A glutamate in a surface loop, with a phenylalanine nearby and a patch of hydrophobic strand residues beyond, marks this site on an ADP ribosyltransferase domain-containing protein from Mycobacterium. The binder is an antibody Fv. Every structure and outcome here comes from computational prediction, and no binding was measured.

Target sequence: MKALADYTGMGYTDLNEALRSEALDASQAARVDALKAALSKLPPYEGSVVRGTNLPPEVLAQYRPGEYIVEKAFLSTTKDPVVAQSSAFAGNVEFRIVSFTGRDVSAFSMYPAEQEILFPANTRFLILRKTIDPRTGRTIIDMVED

Starting design: VH: QVQLQESGPGLVAPSQSLSITCTVSGFSLTSDNVNWVRQPPGKGLEWLGMIDSGGETYYNSALKSRLSISKDNSKSQVFLKMNSLHTDDTARYYCARSRYRIFDYWGQGTTVTVSS VL: DIVLTQSPASLSASVGETVTITCRASGNLHALVAWYQQKQGKSPQLLVYYAKYLADGVPSRFSGSGSGTQYSLKINSLQPDDFGSYYCQHLSPKSTFGGGTKLEIK

Folding the sequences together gives this model.
Amino acid sequence: MKALADYTGMGYTDLNEALRSEALDASQAARVDALKAALSKLPPYEGSVVRGTNLPPEVLAQYRPGEYIVEKAFLSTTKDPVVAQSSAFAGNVEFRIVSFTGRDVSAFSMYPAEQEILFPANTRFLILRKTIDPRTGRTIIDMVED
Amino acid sequence: QVQLQESGPGLVAPSQSLSITCTVSGFSLTSDNVNWVRQPPGKGLEWLGMIDSGGETYYNSALKSRLSISKDNSKSQVFLKMNSLHTDDTARYYCARSRYRIFDYWGQGTTVTVSS
Amino acid sequence: DIVLTQSPASLSASVGETVTITCRASGNLHALVAWYQQKQGKSPQLLVYYAKYLADGVPSRFSGSGSGTQYSLKINSLQPDDFGSYYCQHLSPKSTFGGGTKLEIK
């Protein structure tokens, strides 16, 4: 569980960037393995989760209805739609995800009120819809864990 | 194209066992899950159980002691067995594929009557 | 196990009317809900999944909504082909169905 505490603290940005660029060093690879093992011991969450983030236009264009996408990094989400629009989850994109095996990490989170559900690196999703939320101006990506 | 077809005995005596075969095509039993659902005449749908792509089984708690679901991946067949039949087990029995928890394809069902 | 209670159990309506069928759950379903239509003598057919998405080929006059423990299926401008039975379902490995709603022509 130390790996979960390290991830949910301040260490996640560099790890996730290395995952997205496929450039893990040996220390980072060990951290990924430890984090995956720790996550597998937590109860799965089945249900809807949301994530707000910024995506460059070229990355956002890769999300197409009917296609699969692999999220190379660990994917942080919340059960609370209000939290998804907070500054911690701000951005031009809102992911709406149906989770089956995402893990509730709130007990180990620096911010447990965020009700965080974490997906391990390289989780595959099916894209269901891509629309614009008229209330927020965000691009909405609806997807389901594969 | 995805298809499921149930084949069963039609008429069965009380206290005997029911065996129904679901033959599938257009998908692999190693990729998708198969569910059993029954519907007594004039009544609603009752989920009986499921066998997942890995062979793990899940059962309706009220019926678990009498049910067994198995499959043969190489023959594309799923089997339902129900023991100790009662007349109120008379129903149309369906198999249905599930993917992402959604029952997207159903067989036509086979009617089983439990009567002496 | 989750218990799903549908209301009403039966409903009479005329072509062109709008109807709403509800599904109440004994616990939070987290939008893991589907709706099925079953016409007399036919297998059930998927209408709505994950509470709000229409299945392929389903007319836009059907819509699903809800959250938590309450979910609804709405049918605008009823057509003759819409009469039959409707079921909600909890989308879980151990699944369950609501008791059904029979929609009849008035």

Heavy and light chain residues carry the prefixes H: and L:, while target residues have none. Numbering is sequential along each chain and follows no antibody scheme.

The first variant changes H:Arg101 to Lys in CDR-H3. The arginine forms a salt bridge with the loop glutamate, Glu46, and rests against Phe100. Compared with the starting design, the variant is expected to be a much weaker binder, and it has no reliable pose. Lysine keeps the charge, so the reach and flat shape of the guanidinium group probably matter too.

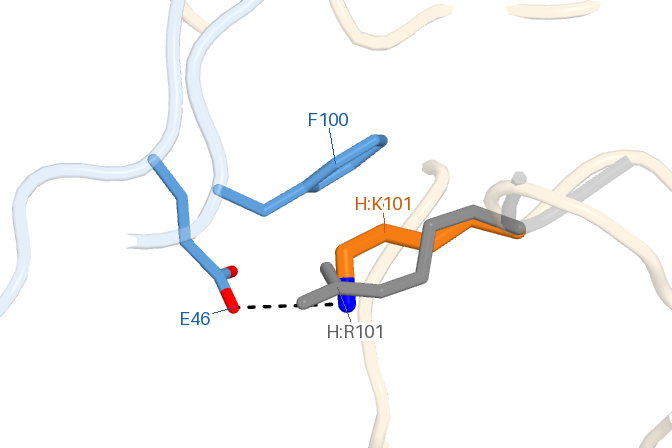
H:Arg101 to Lys beside Glu46 and Phe100, with the old side chain gray, the new one orange and target residues blue. Dashes in these pictures mark polar contacts in a single prediction; the discussion ignores those that don't recur across predictions.

Changing H:Arg101 to His puts a ring in place of the same partner of Glu46 and Phe100. A much weaker binder is expected, with no dependable placement. Histidine is shorter and mostly neutral, which would make the salt bridge hard to keep.

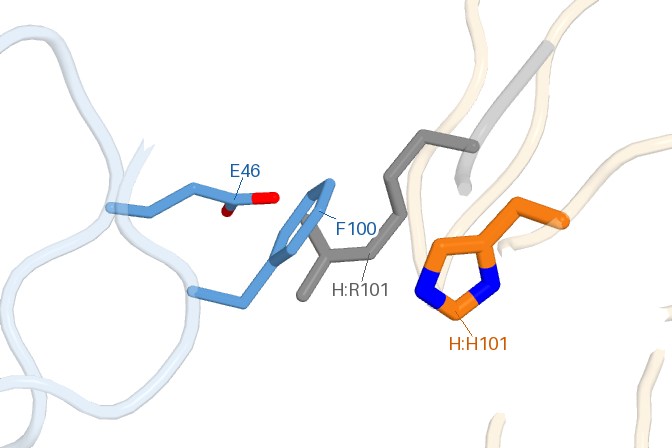
H:Arg101 to His, with Glu46 and Phe100.

In CDR-L2, L:Tyr53 to Asn replaces a residue that lies against Arg129 and Asp142 and hydrogen-bonds to the latter. This variant is expected to be a weaker binder. The antibody adopts a different pose, in which the asparagine hydrogen-bonds to the backbone of Leu128. A small polar side chain may cover these strands too poorly.

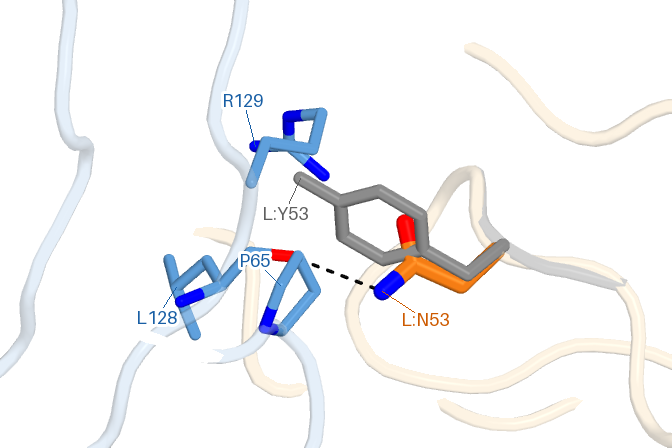
L:Tyr53 to Asn near Pro65, Leu128 and Arg129, with the old binder overlaid on the new pose.

L:His30 to Leu alters CDR-L1, where the histidine leans on Tyr45 and shares a main-chain hydrogen bond with Ser48. The expectation is a much weaker binder, and the complex cannot be placed with confidence. Leucine could in principle keep the main-chain bond, so its branched, nonpolar side chain is the likely misfit.

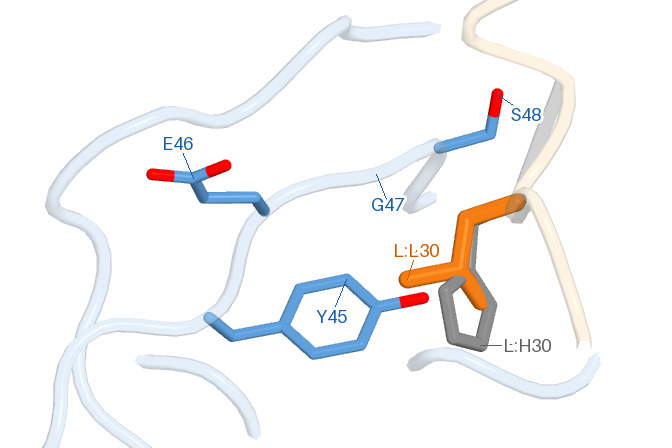
L:His30 to Leu, overlaid on the earlier pose, with Tyr45, Glu46, Gly47 and Ser48.

H:Arg101 to Thr returns to the residue that engages Glu46 and Phe100. It is expected to give a much weaker binder, with no settled pose. Threonine has neither charge nor length, and the three replacements together suggest a specific need for arginine.

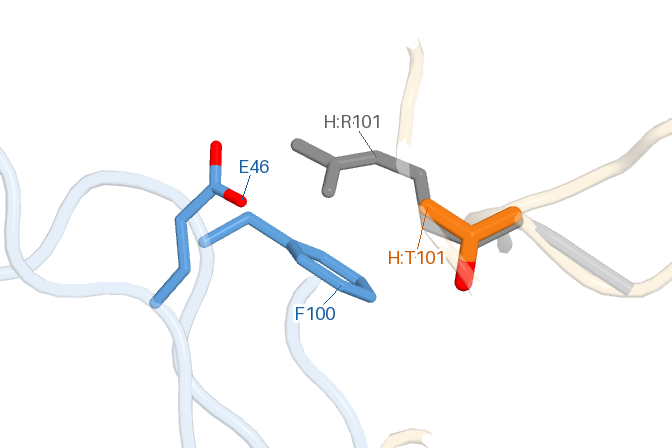
H:Arg101 to Thr, overlaid on the earlier pose, with Glu46 and Phe100.

L:Tyr49 to Met affects a framework residue that only grazes Leu128. The variant is expected to be a much weaker binder and lacks a trustworthy pose. So slight a contact does not explain the loss, though the ring may support the neighboring loops.

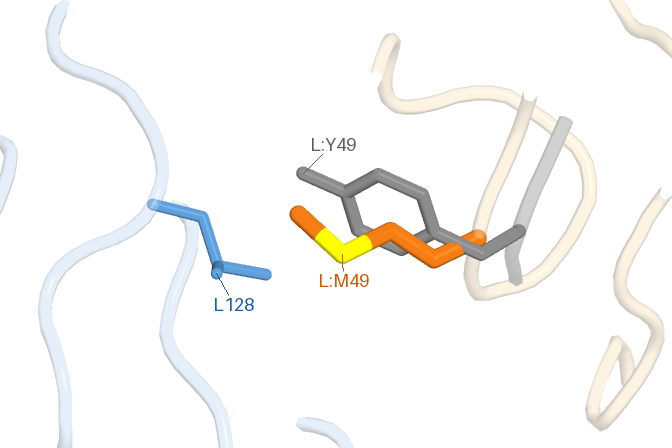
L:Tyr49 to Met, with Leu128.

One variant combines H:Tyr100 to Gln with L:Leu32 to Ser. The tyrosine, in CDR-H3, hydrogen-bonds to Tyr68 and Asp146 and nestles against Leu126, Val144, Glu145 and Asp146. The leucine, in CDR-L1, covers Glu46 and Gly47. The pair is expected to make a much weaker binder, without a clear pose. Both replacements give up hydrophobic surface, and either could be responsible.

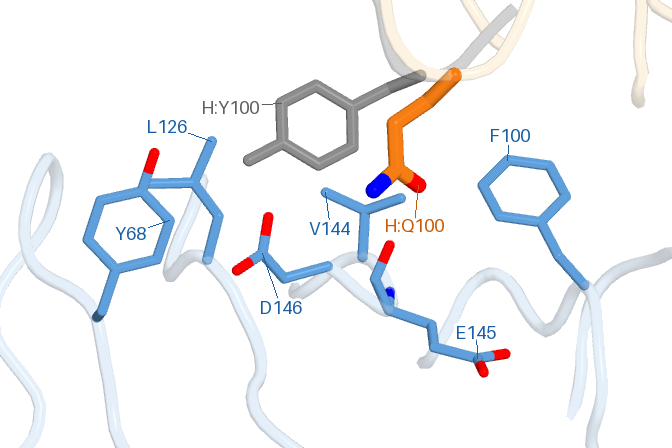
H:Tyr100 to Gln, overlaid on the earlier pose, with Tyr68, Phe100, Leu126, Val144, Glu145 and Asp146.

H:Tyr100 to Lys comes with L:Tyr50 to Arg. The first removes the partner of Tyr68 and Asp146, and the second a CDR-L2 ring that contacts Val98, Phe100, Leu128 and Val144. A much weaker binder is expected, and no convincing pose emerges. Burying charges against hydrophobic residues is probably costly, although the two effects cannot be separated.

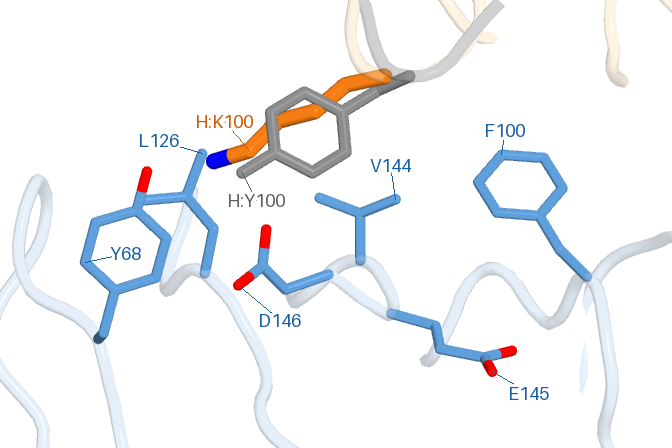
H:Tyr100 to Lys, overlaid on the earlier pose, with Tyr68, Phe100, Leu126, Val144, Glu145 and Asp146.

L:Tyr49 to Asp puts an acid where the framework ring brushes Leu128. This is expected to be a much weaker binder, and its placement is uncertain. Since nonpolar methionine fares similarly, loss of the ring is a likelier cause than the charge alone.

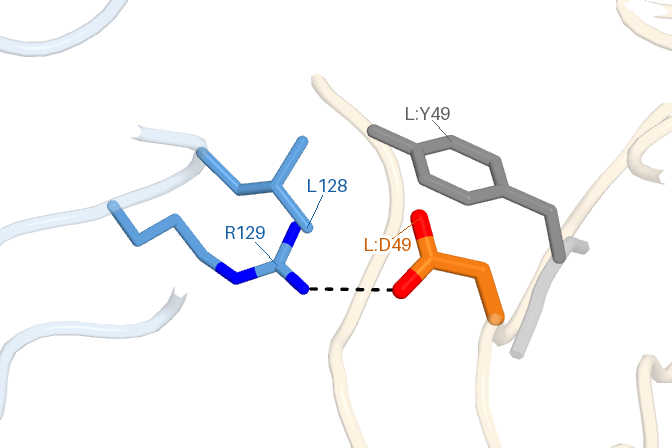
L:Tyr49 to Asp, with Leu128 and Arg129.

L:His30 to Asn revisits the residue beside Tyr45 and Ser48. The variant is expected to be a stronger binder and becomes the best design so far. Asparagine keeps the Tyr45 contact and the main-chain bond to Ser48, while adding contact with Gly47 and a hydrogen bond to the backbone of Glu46. Its amide apparently satisfies exposed backbone, which the similarly sized leucine side chain cannot do.

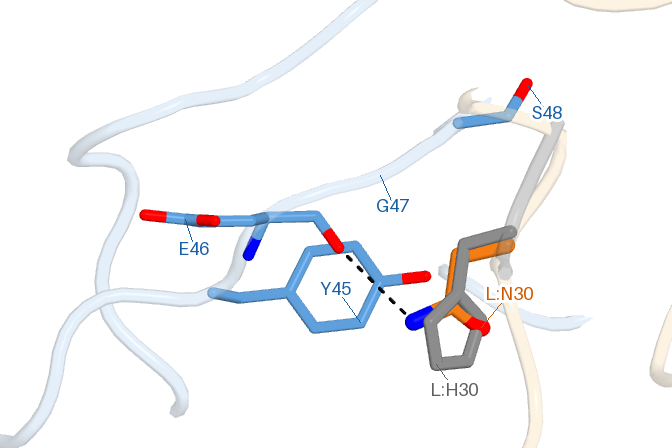
L:His30 to Asn, with Tyr45, Glu46, Gly47 and Ser48.

On that background, L:Ala31 to Gly is paired with L:Tyr53 to Leu. The alanine just reaches Ser48, while the tyrosine meets Arg129 and Asp142. A stronger binder is expected, and both replacements join the best design so far. Glycine still only skims Ser48, but L:Asn30 gains another backbone hydrogen bond to that serine. Leucine gives up the Arg129 contact and the hydrogen bond to Asp142, and sits against Leu128 and Asp142. Glycine may let CDR-L1 settle, and leucine may suit the strands better than polar asparagine, but neither can be credited alone.

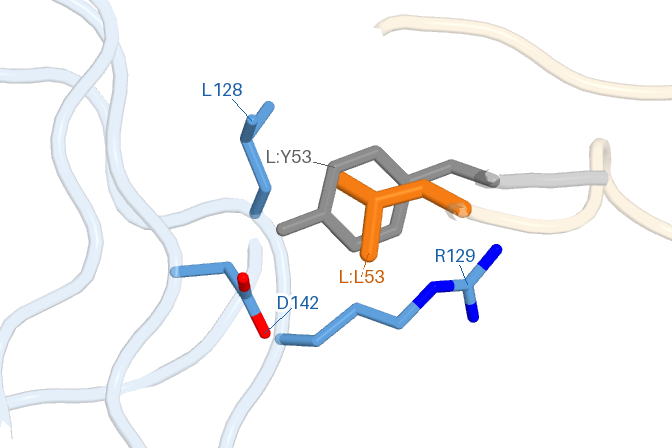
L:Tyr53 to Leu, with Leu128, Arg129 and Asp142.

L:Leu29 to Ile changes a CDR-L1 residue with no persistent target contact. The variant is expected to be about as strong a binder as the best design so far and is not kept. Isoleucine also stays clear of the target and presumably fills the same space.

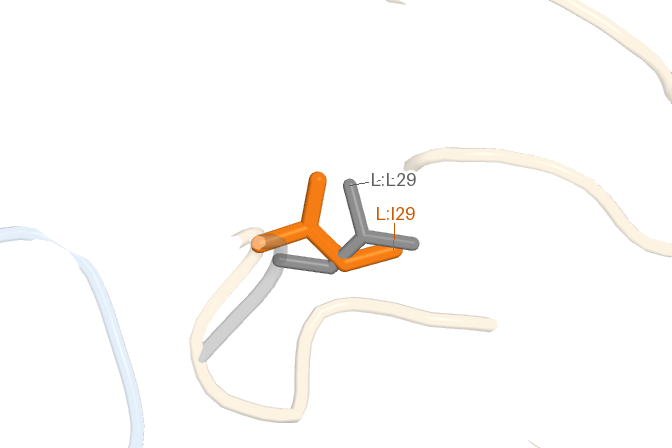
L:Leu29 to Ile, with no target residue close enough to draw.

In CDR-H2, H:Asp52 to Thr accompanies H:Gly54 to Lys, both at positions without steady target contact. An equally strong binder is expected, more or less, and the pair is set aside. Neither new residue engages the target, which probably explains why the shift in charge matters little.

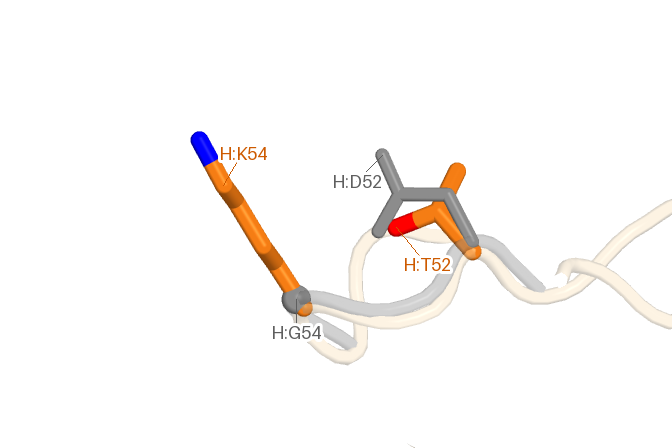
H:Asp52 to Thr and H:Gly54 to Lys, with no target residue close enough to draw.

L:Lys94 to Ile replaces a CDR-L3 residue that has no lasting hold on the target. Expected binding is essentially unchanged, so the lysine stays. Isoleucine makes no steady contact either, and a new contact between H:Tyr100 and the target's Phe100 brings no evident benefit.

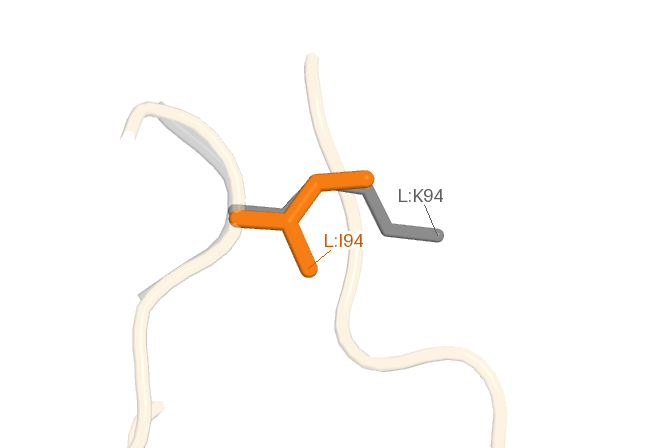
L:Lys94 to Ile, with no target residue close enough to draw.

H:Tyr100 to Asp is combined with L:Ala55 to Pro. The tyrosine still bonds to Tyr68 and Asp146 and lies against Leu126 and Val144, whereas the CDR-L2 alanine makes no regular contact. The variant is expected to be a much weaker binder, with no reliable pose. Aspartate loses the ring and could repel Asp146, but proline may also strain its own loop.

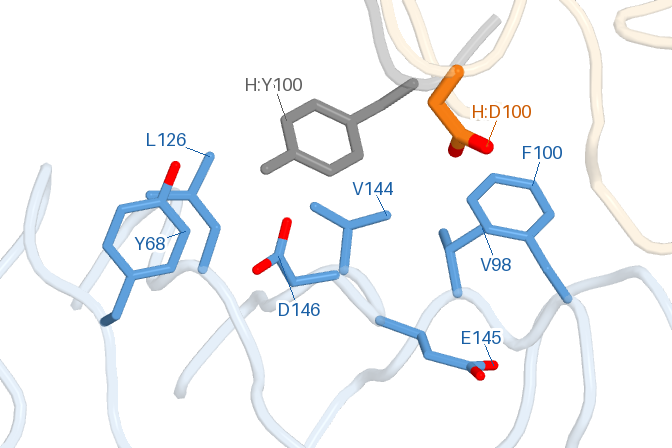
H:Tyr100 to Asp, overlaid on the earlier pose, with Tyr68, Val98, Phe100, Leu126, Val144, Glu145 and Asp146.

L:Leu32 to Val and L:Leu53 to Val shorten the side chains that cover Glu46 and Gly47, and Leu128 and Asp142, respectively. A much weaker binder is expected, and the pose is uncertain. Valine remains hydrophobic, so shorter reach or branching near the backbone may be the problem at one or both positions.

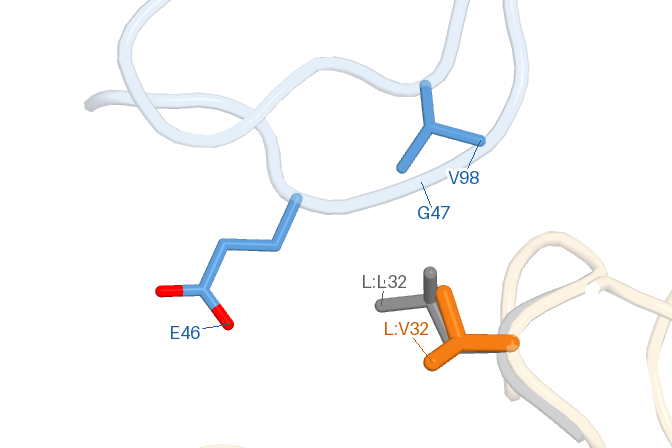
L:Leu32 to Val, overlaid on the earlier pose, with Glu46, Gly47 and Val98.

The best design overall carries L:His30 to Asn, L:Ala31 to Gly and L:Tyr53 to Leu. It has a confidently predicted interface and is expected to be a much stronger binder than the starting design.

Final design: VH: QVQLQESGPGLVAPSQSLSITCTVSGFSLTSDNVNWVRQPPGKGLEWLGMIDSGGETYYNSALKSRLSISKDNSKSQVFLKMNSLHTDDTARYYCARSRYRIFDYWGQGTTVTVSS VL: DIVLTQSPASLSASVGETVTITCRASGNLNGLVAWYQQKQGKSPQLLVYYAKLLADGVPSRFSGSGSGTQYSLKINSLQPDDFGSYYCQHLSPKSTFGGGTKLEIK

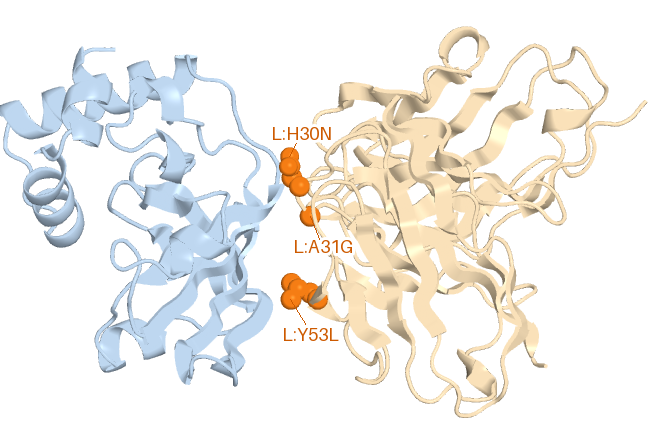
The final complex, with the target pale blue, the binder pale orange and side chains that differ from the start shown as orange spheres.

For this target, the predictions favor arginine at H:101, pairing with Glu46 and resting on Phe100, and a compact amide at L:30 that hydrogen-bonds to the backbone between Tyr45 and Ser48. They favor keeping the framework ring of L:Tyr49 despite its slight contact. Evidence from paired replacements supports H:Tyr100 reaching Tyr68 and Asp146, L:Tyr50 over Val98, Leu128 and Val144, leucines at L:32 and L:53, and glycine at L:31. L:Lys52 remains near the like-charged Arg96, with untested consequences.

The predictions weigh against other side chains at H:101, even lysine, against leucine at L:30 and asparagine at L:53, and against putting charged or shorter residues on the hydrophobic patch. The replacements tried outside the interface in CDR-H2, CDR-L3 and at L:29 make little predicted difference.